How does a small protein grip a surface crowded with positive charge? The target, the ribonuclease P protein component from an Actinomycetota bacterium, presents a site where flexible, water-loving arginines mingle with the nonpolar V14, I18 and V45. A binder has to make up for the water it displaces from those charges while fitting the shapes between them. All structures and outcomes here are computed predictions, not laboratory measurements.

Target sequence: MLARDQRLHPRSRVRSTIRHGRRVRSGPIVVHYVPDLARPRAAVVVGRGFGGAVQRHRRQRQVRHALADVWDRLPGGSYVVRALPADATYQELTHSLEAAVSRL

The starting design, a 65-residue minibinder, meets this site mainly with three strands and their loops: MTVAEIIAAVKEYLKNYPSITGVDAMETSDGNYVLFVEAKDGELYLYEYDPNKTPEEQMGDDLPQ

Computed backbone of the complex, before any changes:
């Protein structure tokens, strides 16, 4: 789970990151990134194909956990991570996230 | 369905949720929609919104009232 100082805020920065950020797709995720901060901050969006709210919340937690695992390796900036509607294990999510970050 | 129509539908669904202070949405460059729901405590809830479903089908009871 992301700490308060790791969360991307406010809404206008999330919108700007989605609209103007570099977009990199890696497997089941899309990363939007802007190098506008000294430290990384992230928001997670889960795609519309994961069924109901319960399933979306589960995938959100998995992605947040994967972000926490790689956090110290993230370049500073604003991140929006969108989880696409695909079956993926936690290990696959973490790998895809690392691959996307290497391509920023 | 337009971004304005999505915002209106979600606002109608959440009209009896006094903890919710803002609703906004945007279209992404890949043709998807992102919904932003803000609460009084500053918490931001983010959904990729499906225009073929109702707000209830997608959000259920996961927002603070």

Each round makes substitutions in the running best, which is initially this design.

## Round 1: N32Y/L46A

Problem: Say whether N32Y/L46A hurts or helps predicted binding to the target.

Solution: It hurts. On binder strand 3, alanine keeps touching target V45 and gains a backbone hydrogen bond to target V46, but loses target V14 and Q60. On strand 2, tyrosine trades a hydrogen bond to target R48 for one to target R82, which loses its salt bridge with binder D30. Either substitution could be responsible.

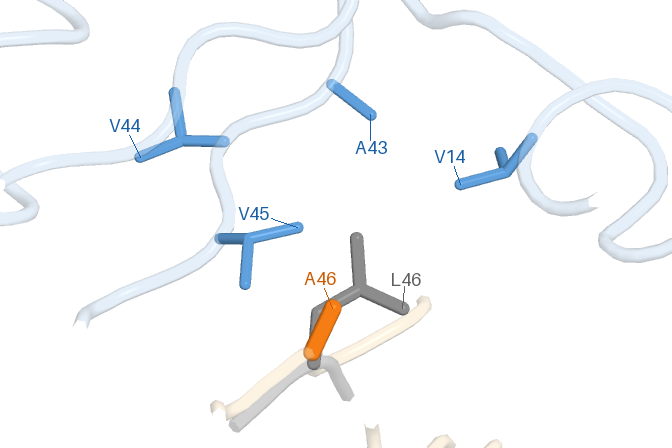
L46A beside target V14, A43, V44 and V45, with the old side chain gray, the new one orange and target residues blue. Only one of the repeated predictions is pictured each time, with dashes for its possible hydrogen bonds; the discussion ignores those that don't recur across predictions.

## Round 2: F36W

Problem: Is F36W predicted to bind better than, worse than or the same as the running best?

Solution: Far worse. Binder F36, on strand 2, nestles against target R11, V14 and R15. With tryptophan the binder cannot be placed reliably, suggesting that the larger ring does not fit.

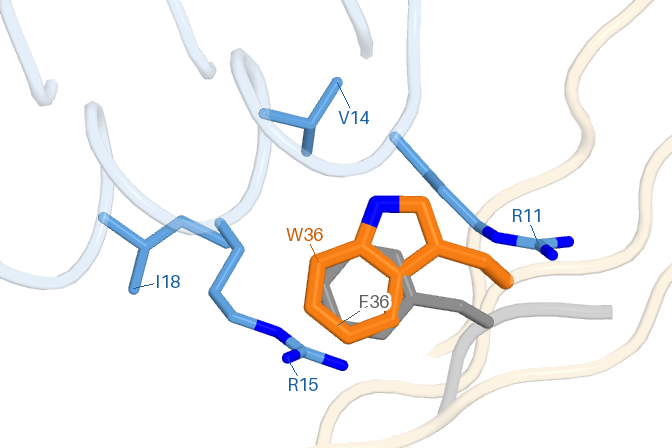
F36W with target R11, V14, R15 and I18.

## Round 3: L46I

Problem: Comment on whether L46I favours or disfavours predicted binding.

Solution: It disfavours binding. Isoleucine still touches target V14 and V45, though the backbone hydrogen bond to target Q60 disappears. Branching closer to the backbone may make it fit less comfortably than leucine.

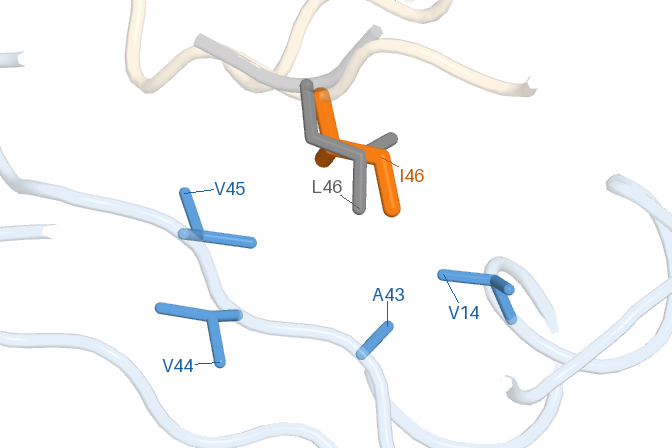
L46I with target V14, A43, V44 and V45.

## Round 4: D30E

Problem: Does D30E hurt or help modelled binding?

Solution: Neither. The longer acid in this binder loop keeps the salt bridge to target R82 and adds one to target R23. Exposed charge pairs compete with water, which may explain the lack of benefit.

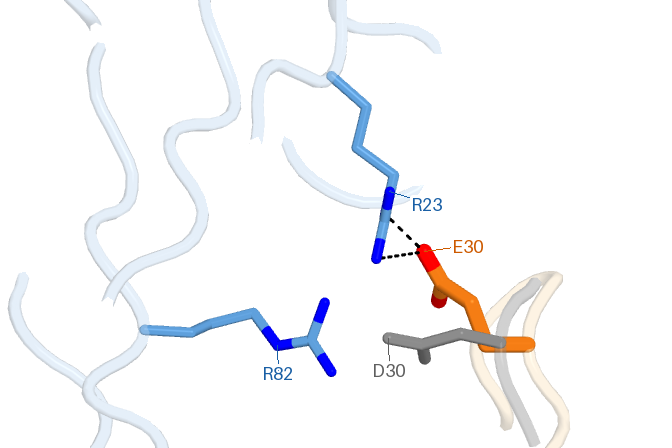
D30E with target R23 and R82.

## Round 5: P51Y

Problem: Is predicted binding better, worse or the same with P51Y?

Solution: About the same. The binder's loop proline only grazes target R48, and tyrosine finds no lasting partner. Elsewhere gains and losses may cancel: binder Y47 meets target R56, for example, while binder D24 loses its salt bridge to target R11.

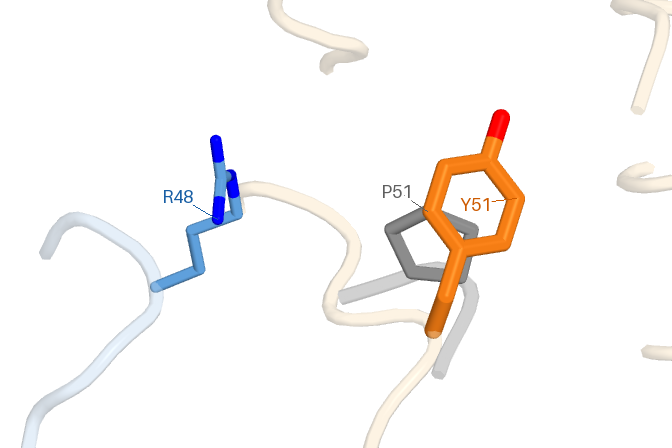
P51Y with target R48.

## Round 6: L46M

Problem: Does L46M favour or disfavour computed binding?

Solution: It does neither. Flexible, nonpolar methionine preserves contact with target V14 and V45 and also reaches target A43. It too loses the bond to target Q60, so that loss alone is unlikely to explain the isoleucine result.

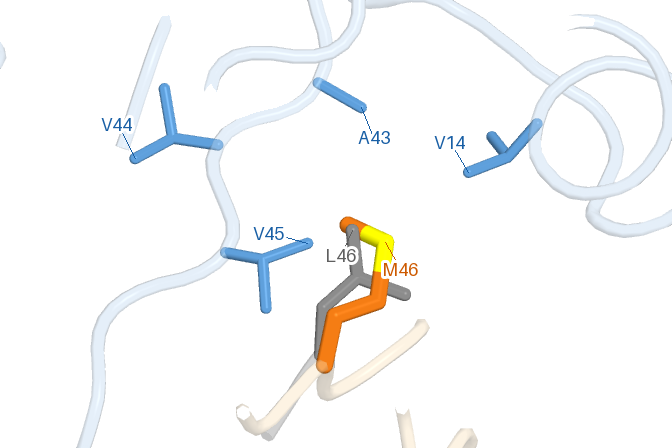
L46M with target V14, A43, V44 and V45.

## Round 7: E38D/L46F

Problem: Say whether E38D/L46F hurts or helps predicted binding.

Solution: It hurts greatly, and no dependable arrangement of the complex emerges. Shortening binder E38, on strand 2, may strain its salt bridge to target R11, or phenylalanine may crowd target V14 and V45. The effects cannot be separated.

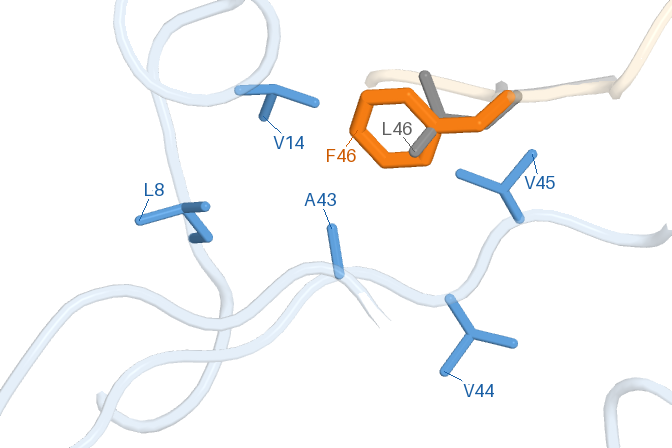
L46F with target L8, V14, A43, V44 and V45.

## Round 8: S29E/K53A

Problem: Should we expect S29E/K53A to bind better, worse or the same?

Solution: Better, and it becomes the running best. Binder S29 only brushed target R23, whereas glutamate lies against it and forms a salt bridge. Alanine removes the positive charge that binder K53 held near target R56. Both loop substitutions plausibly suit this positive surface, though neither is tested alone. Meanwhile binder T28 settles against target R82, and binder L46 slips off target V14.

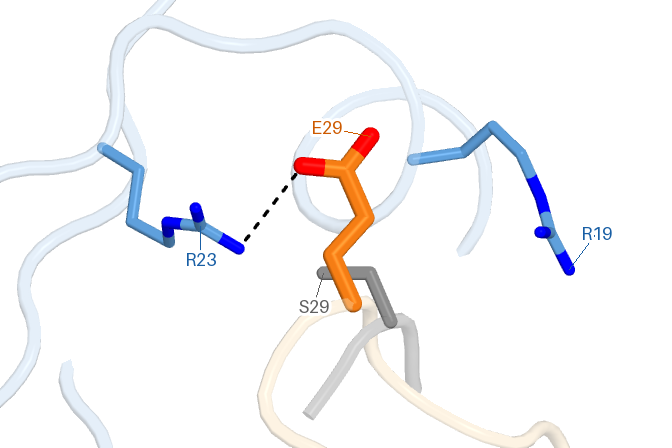
S29E with target R19 and R23.

## Round 9: L46V/E57W

Problem: Comment on whether L46V/E57W favours or disfavours predicted binding.

Solution: It strongly disfavours binding. Valine still touches target V45, and tryptophan, on binder helix 2, gains contacts with target G51, G52 and A53. However, binder V34 leaves target V45 and binder D62 loses a salt bridge to target R56. The new contacts may come at the expense of the established fit.

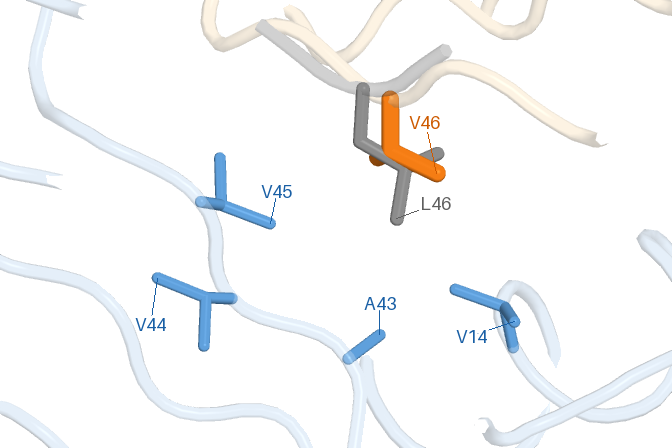
L46V with target V14, A43, V44 and V45.

## Round 10: E38W

Problem: Does E38W hurt or help modelled binding?

Solution: It helps, and is carried forward. The salt bridge to target R11 gives way to a ring resting against that arginine. Tryptophan can cover an arginine's hydrocarbon stem and attract its flat, charged tip, which may outweigh the lost charge pairing. Binder D24 also releases target R11, while binder L46 regains target V14 and binder A53 meets target R48.

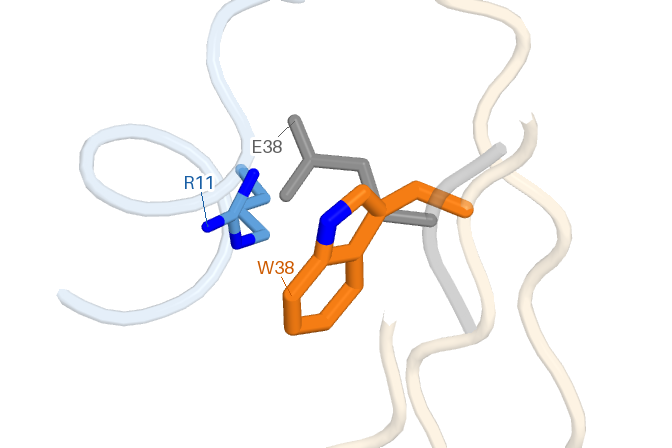
E38W with target R11.

## Round 11: V34L/L46R

Problem: Is V34L/L46R better, worse or the same for predicted binding?

Solution: Far worse, with the binder's placement left uncertain. Binder V34, on strand 2, and L46 together covered target V14, I18 and V45. Arginine would bring positive charge into this nonpolar patch on an already positive surface, and leucine may add unwelcome bulk.

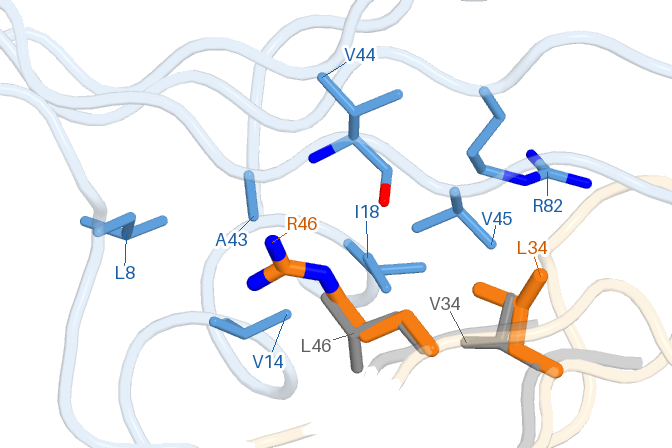
V34L/L46R laid onto the earlier design's pose, with target L8, V14, I18, V45 and R82.

## Round 12: A25K/T28E

Problem: Does A25K/T28E favour or disfavour computed binding?

Solution: It disfavours binding sharply. On binder strand 1, lysine loses alanine's backbone hydrogen bond to target R15. Glutamate replaces threonine's hydrogen bond to target R82 with a salt bridge, but binder D30 loses its own, and binder V34 parts from target I18 and V45. The design seems to exchange charge partners while sacrificing nonpolar contact.

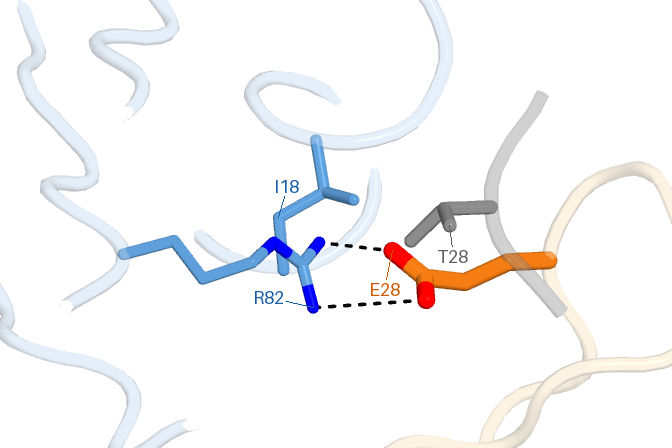
T28E with target I18 and R82.

## Round 13: V34F/Y47W

Problem: Say whether V34F/Y47W hurts or helps predicted binding.

Solution: It hurts badly. Binder V34 sat against target I18 and V45, and binder Y47, on strand 3, against target R56. Enlarging both may overfill the interface, but there is no trustworthy structure from which to tell.

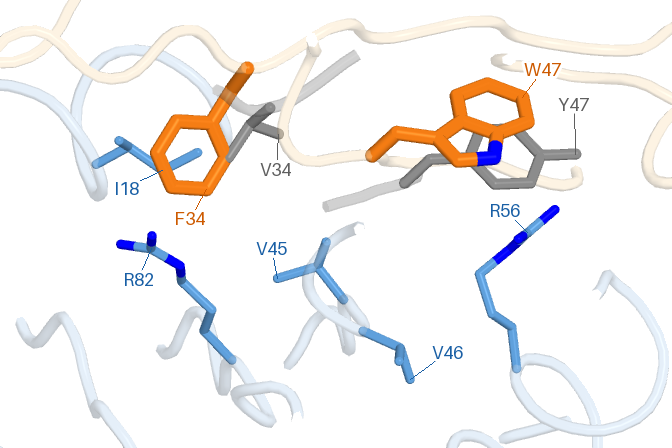
V34F/Y47W with target I18, V45, V46, R56 and R82.

## Round 14: T28E/A53E

Problem: Is T28E/A53E expected to bind better, worse or the same?

Solution: Far worse. Binder E28 forms salt bridges with target R23 and R82, but binder E29 and D30 lose theirs, and binder V34 again loses target I18. Binder position 53 leaves target R48 to pair with target R56. As in round 12, E28 may compete with neighbouring acids, although it is not isolated in either round.

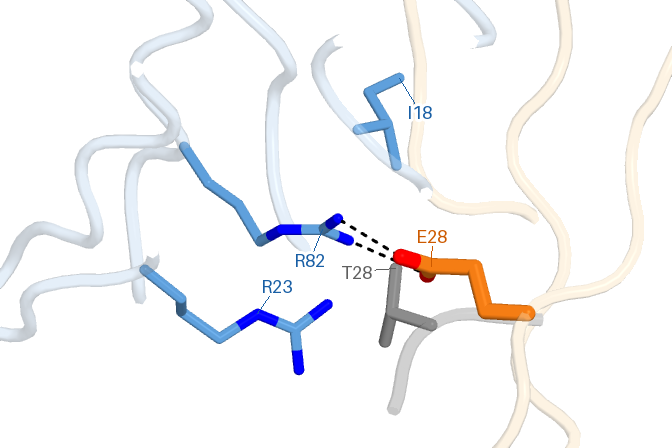
T28E with target I18, R23 and R82.

## Round 15: N32L/L44A

Problem: Comment on whether N32L/L44A favours or disfavours modelled binding.

Solution: It disfavours binding heavily. Trimming binder L44, on strand 3, removes its contact with target R11, while leucine at binder position 32 only skims the target, as asparagine did. Binder V34 and L46 also lose target I18 and V14, respectively, so looser packing is a plausible cause.

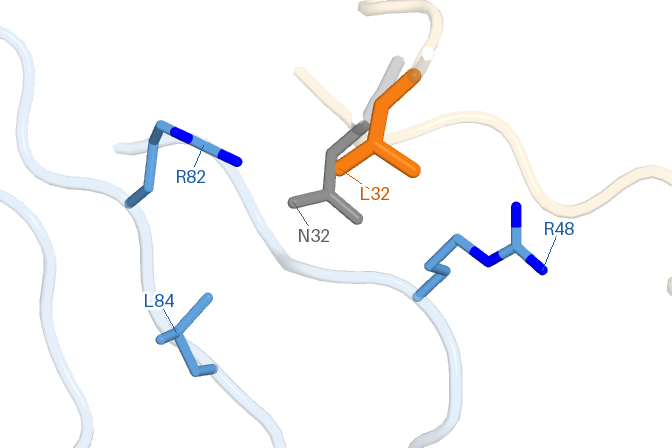
N32L with target R48, R82 and L84.

## Round 16: F36I/W38D

Problem: Does F36I/W38D hurt or help predicted binding?

Solution: It hurts greatly. Isoleucine retains target V14 and R15, and aspartate forms a salt bridge with target R11, so the local contacts explain little. The broad aromatic surfaces may be missed, as may the lost backbone hydrogen bond between binder E48 and target V46.

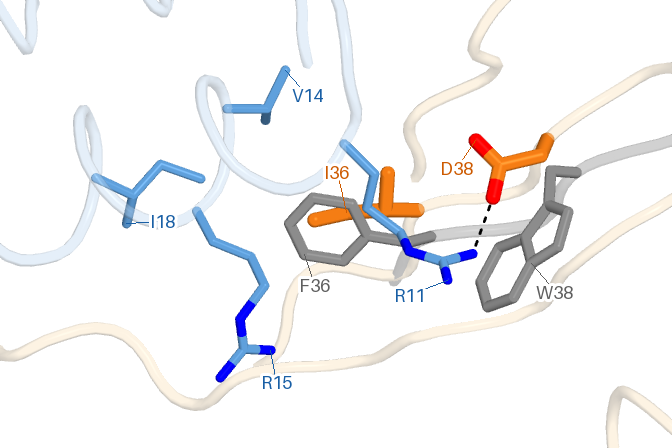
F36I/W38D with target R11, V14, R15 and I18.

## Round 17: D30W/E57D

Problem: Is computed binding better, worse or the same with D30W/E57D?

Solution: Far worse. Tryptophan gives up the salt bridge to target R82 to lie against target I18, H32 and R82, and binder D57 gains a backbone hydrogen bond to target R56. Yet binder A25, T28 and V34 lose contacts with target R15, R82 and V45, respectively, suggesting that the sheet is nudged out of place.

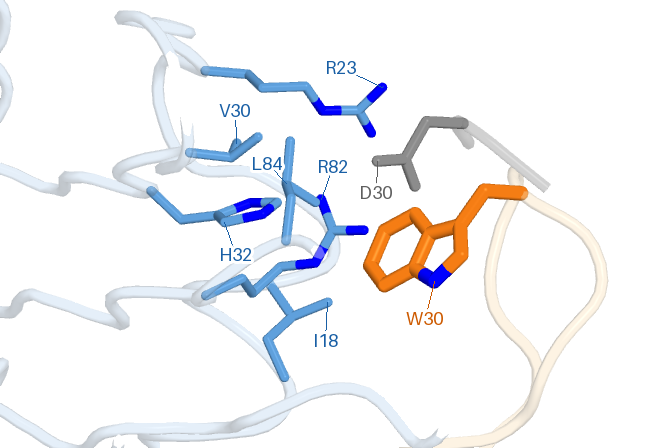
D30W with target I18, R23, V30, H32, R82 and L84.

## Round 18: L46A

Problem: Does L46A alone favour or disfavour predicted binding?

Solution: It strongly disfavours binding. As in round 1, alanine keeps target V45, gains a backbone hydrogen bond to target V46 and loses target V14. Neighbours shift too: binder L44 moves from target R11 to V14, and binder V34 leaves target I18. Leucine's bulk probably helps seat the whole sheet.

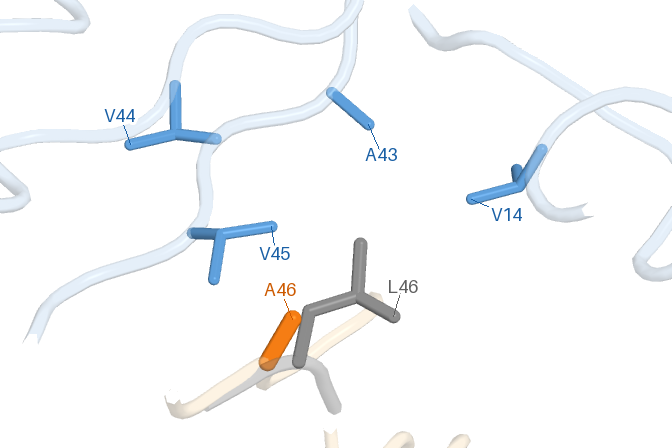
L46A with target V14, A43, V44 and V45.

## Round 19: N32H/E48D

Problem: Say whether N32H/E48D hurts or helps predicted binding.

Solution: It helps, and both substitutions are kept. Histidine rests against target L84, which asparagine hardly reached. On binder strand 3, aspartate keeps the backbone hydrogen bond to target V46 and contact with target G47, but gives up packing against target V46 and L84 and the salt bridge to target R82. The shorter acid may make room for histidine, though their separate contributions are unknown.

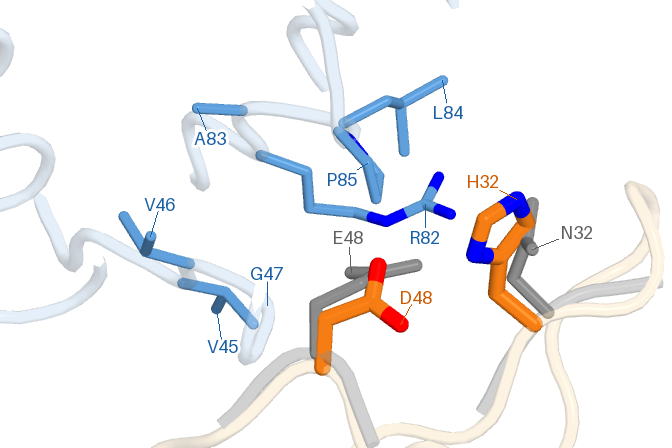
N32H/E48D with target V45, V46, G47, R82 and L84.

## What this target wants from a binder

The overall best design carries S29E/N32H/E38W/E48D/K53A. It is predicted to bind far better than the starting design, with a confidently modelled interface.

Final sequence: MTVAEIIAAVKEYLKNYPSITGVDAMETEDGHYVLFVWAKDGELYLYDYDPNATPEEQMGDDLPQ

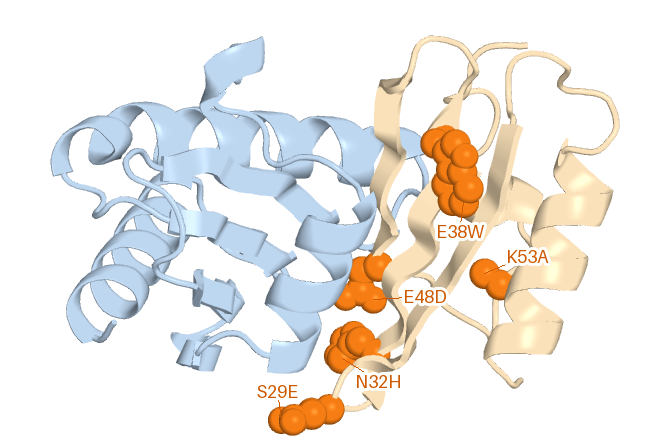
The final complex, with the target pale blue, the binder pale orange and side chains that differ from the start as orange spheres.

The predictions favour a closely fitted nonpolar centre, with binder V34, F36 and L46 covering target V14, I18 and V45, and binder M26 alongside. Binder position 46 suits leucine or methionine, while alanine and isoleucine fare worse. Tryptophan is disfavoured at binder position 36, as are both pairs of substitutions that enlarge V34.

Around that centre, they favour binder W38 and L44 against target R11, and the binder H32/D48 pair, which touches target L84 and preserves the backbone bond to target V46. In the binder's loops, they favour acids at 29 and 30 facing target R23 and R82, together with alanine in place of lysine at 53. The changes to avoid, by these predictions, are those that put charge or excess bulk in the centre, or that gain an outlying contact while loosening the central packing.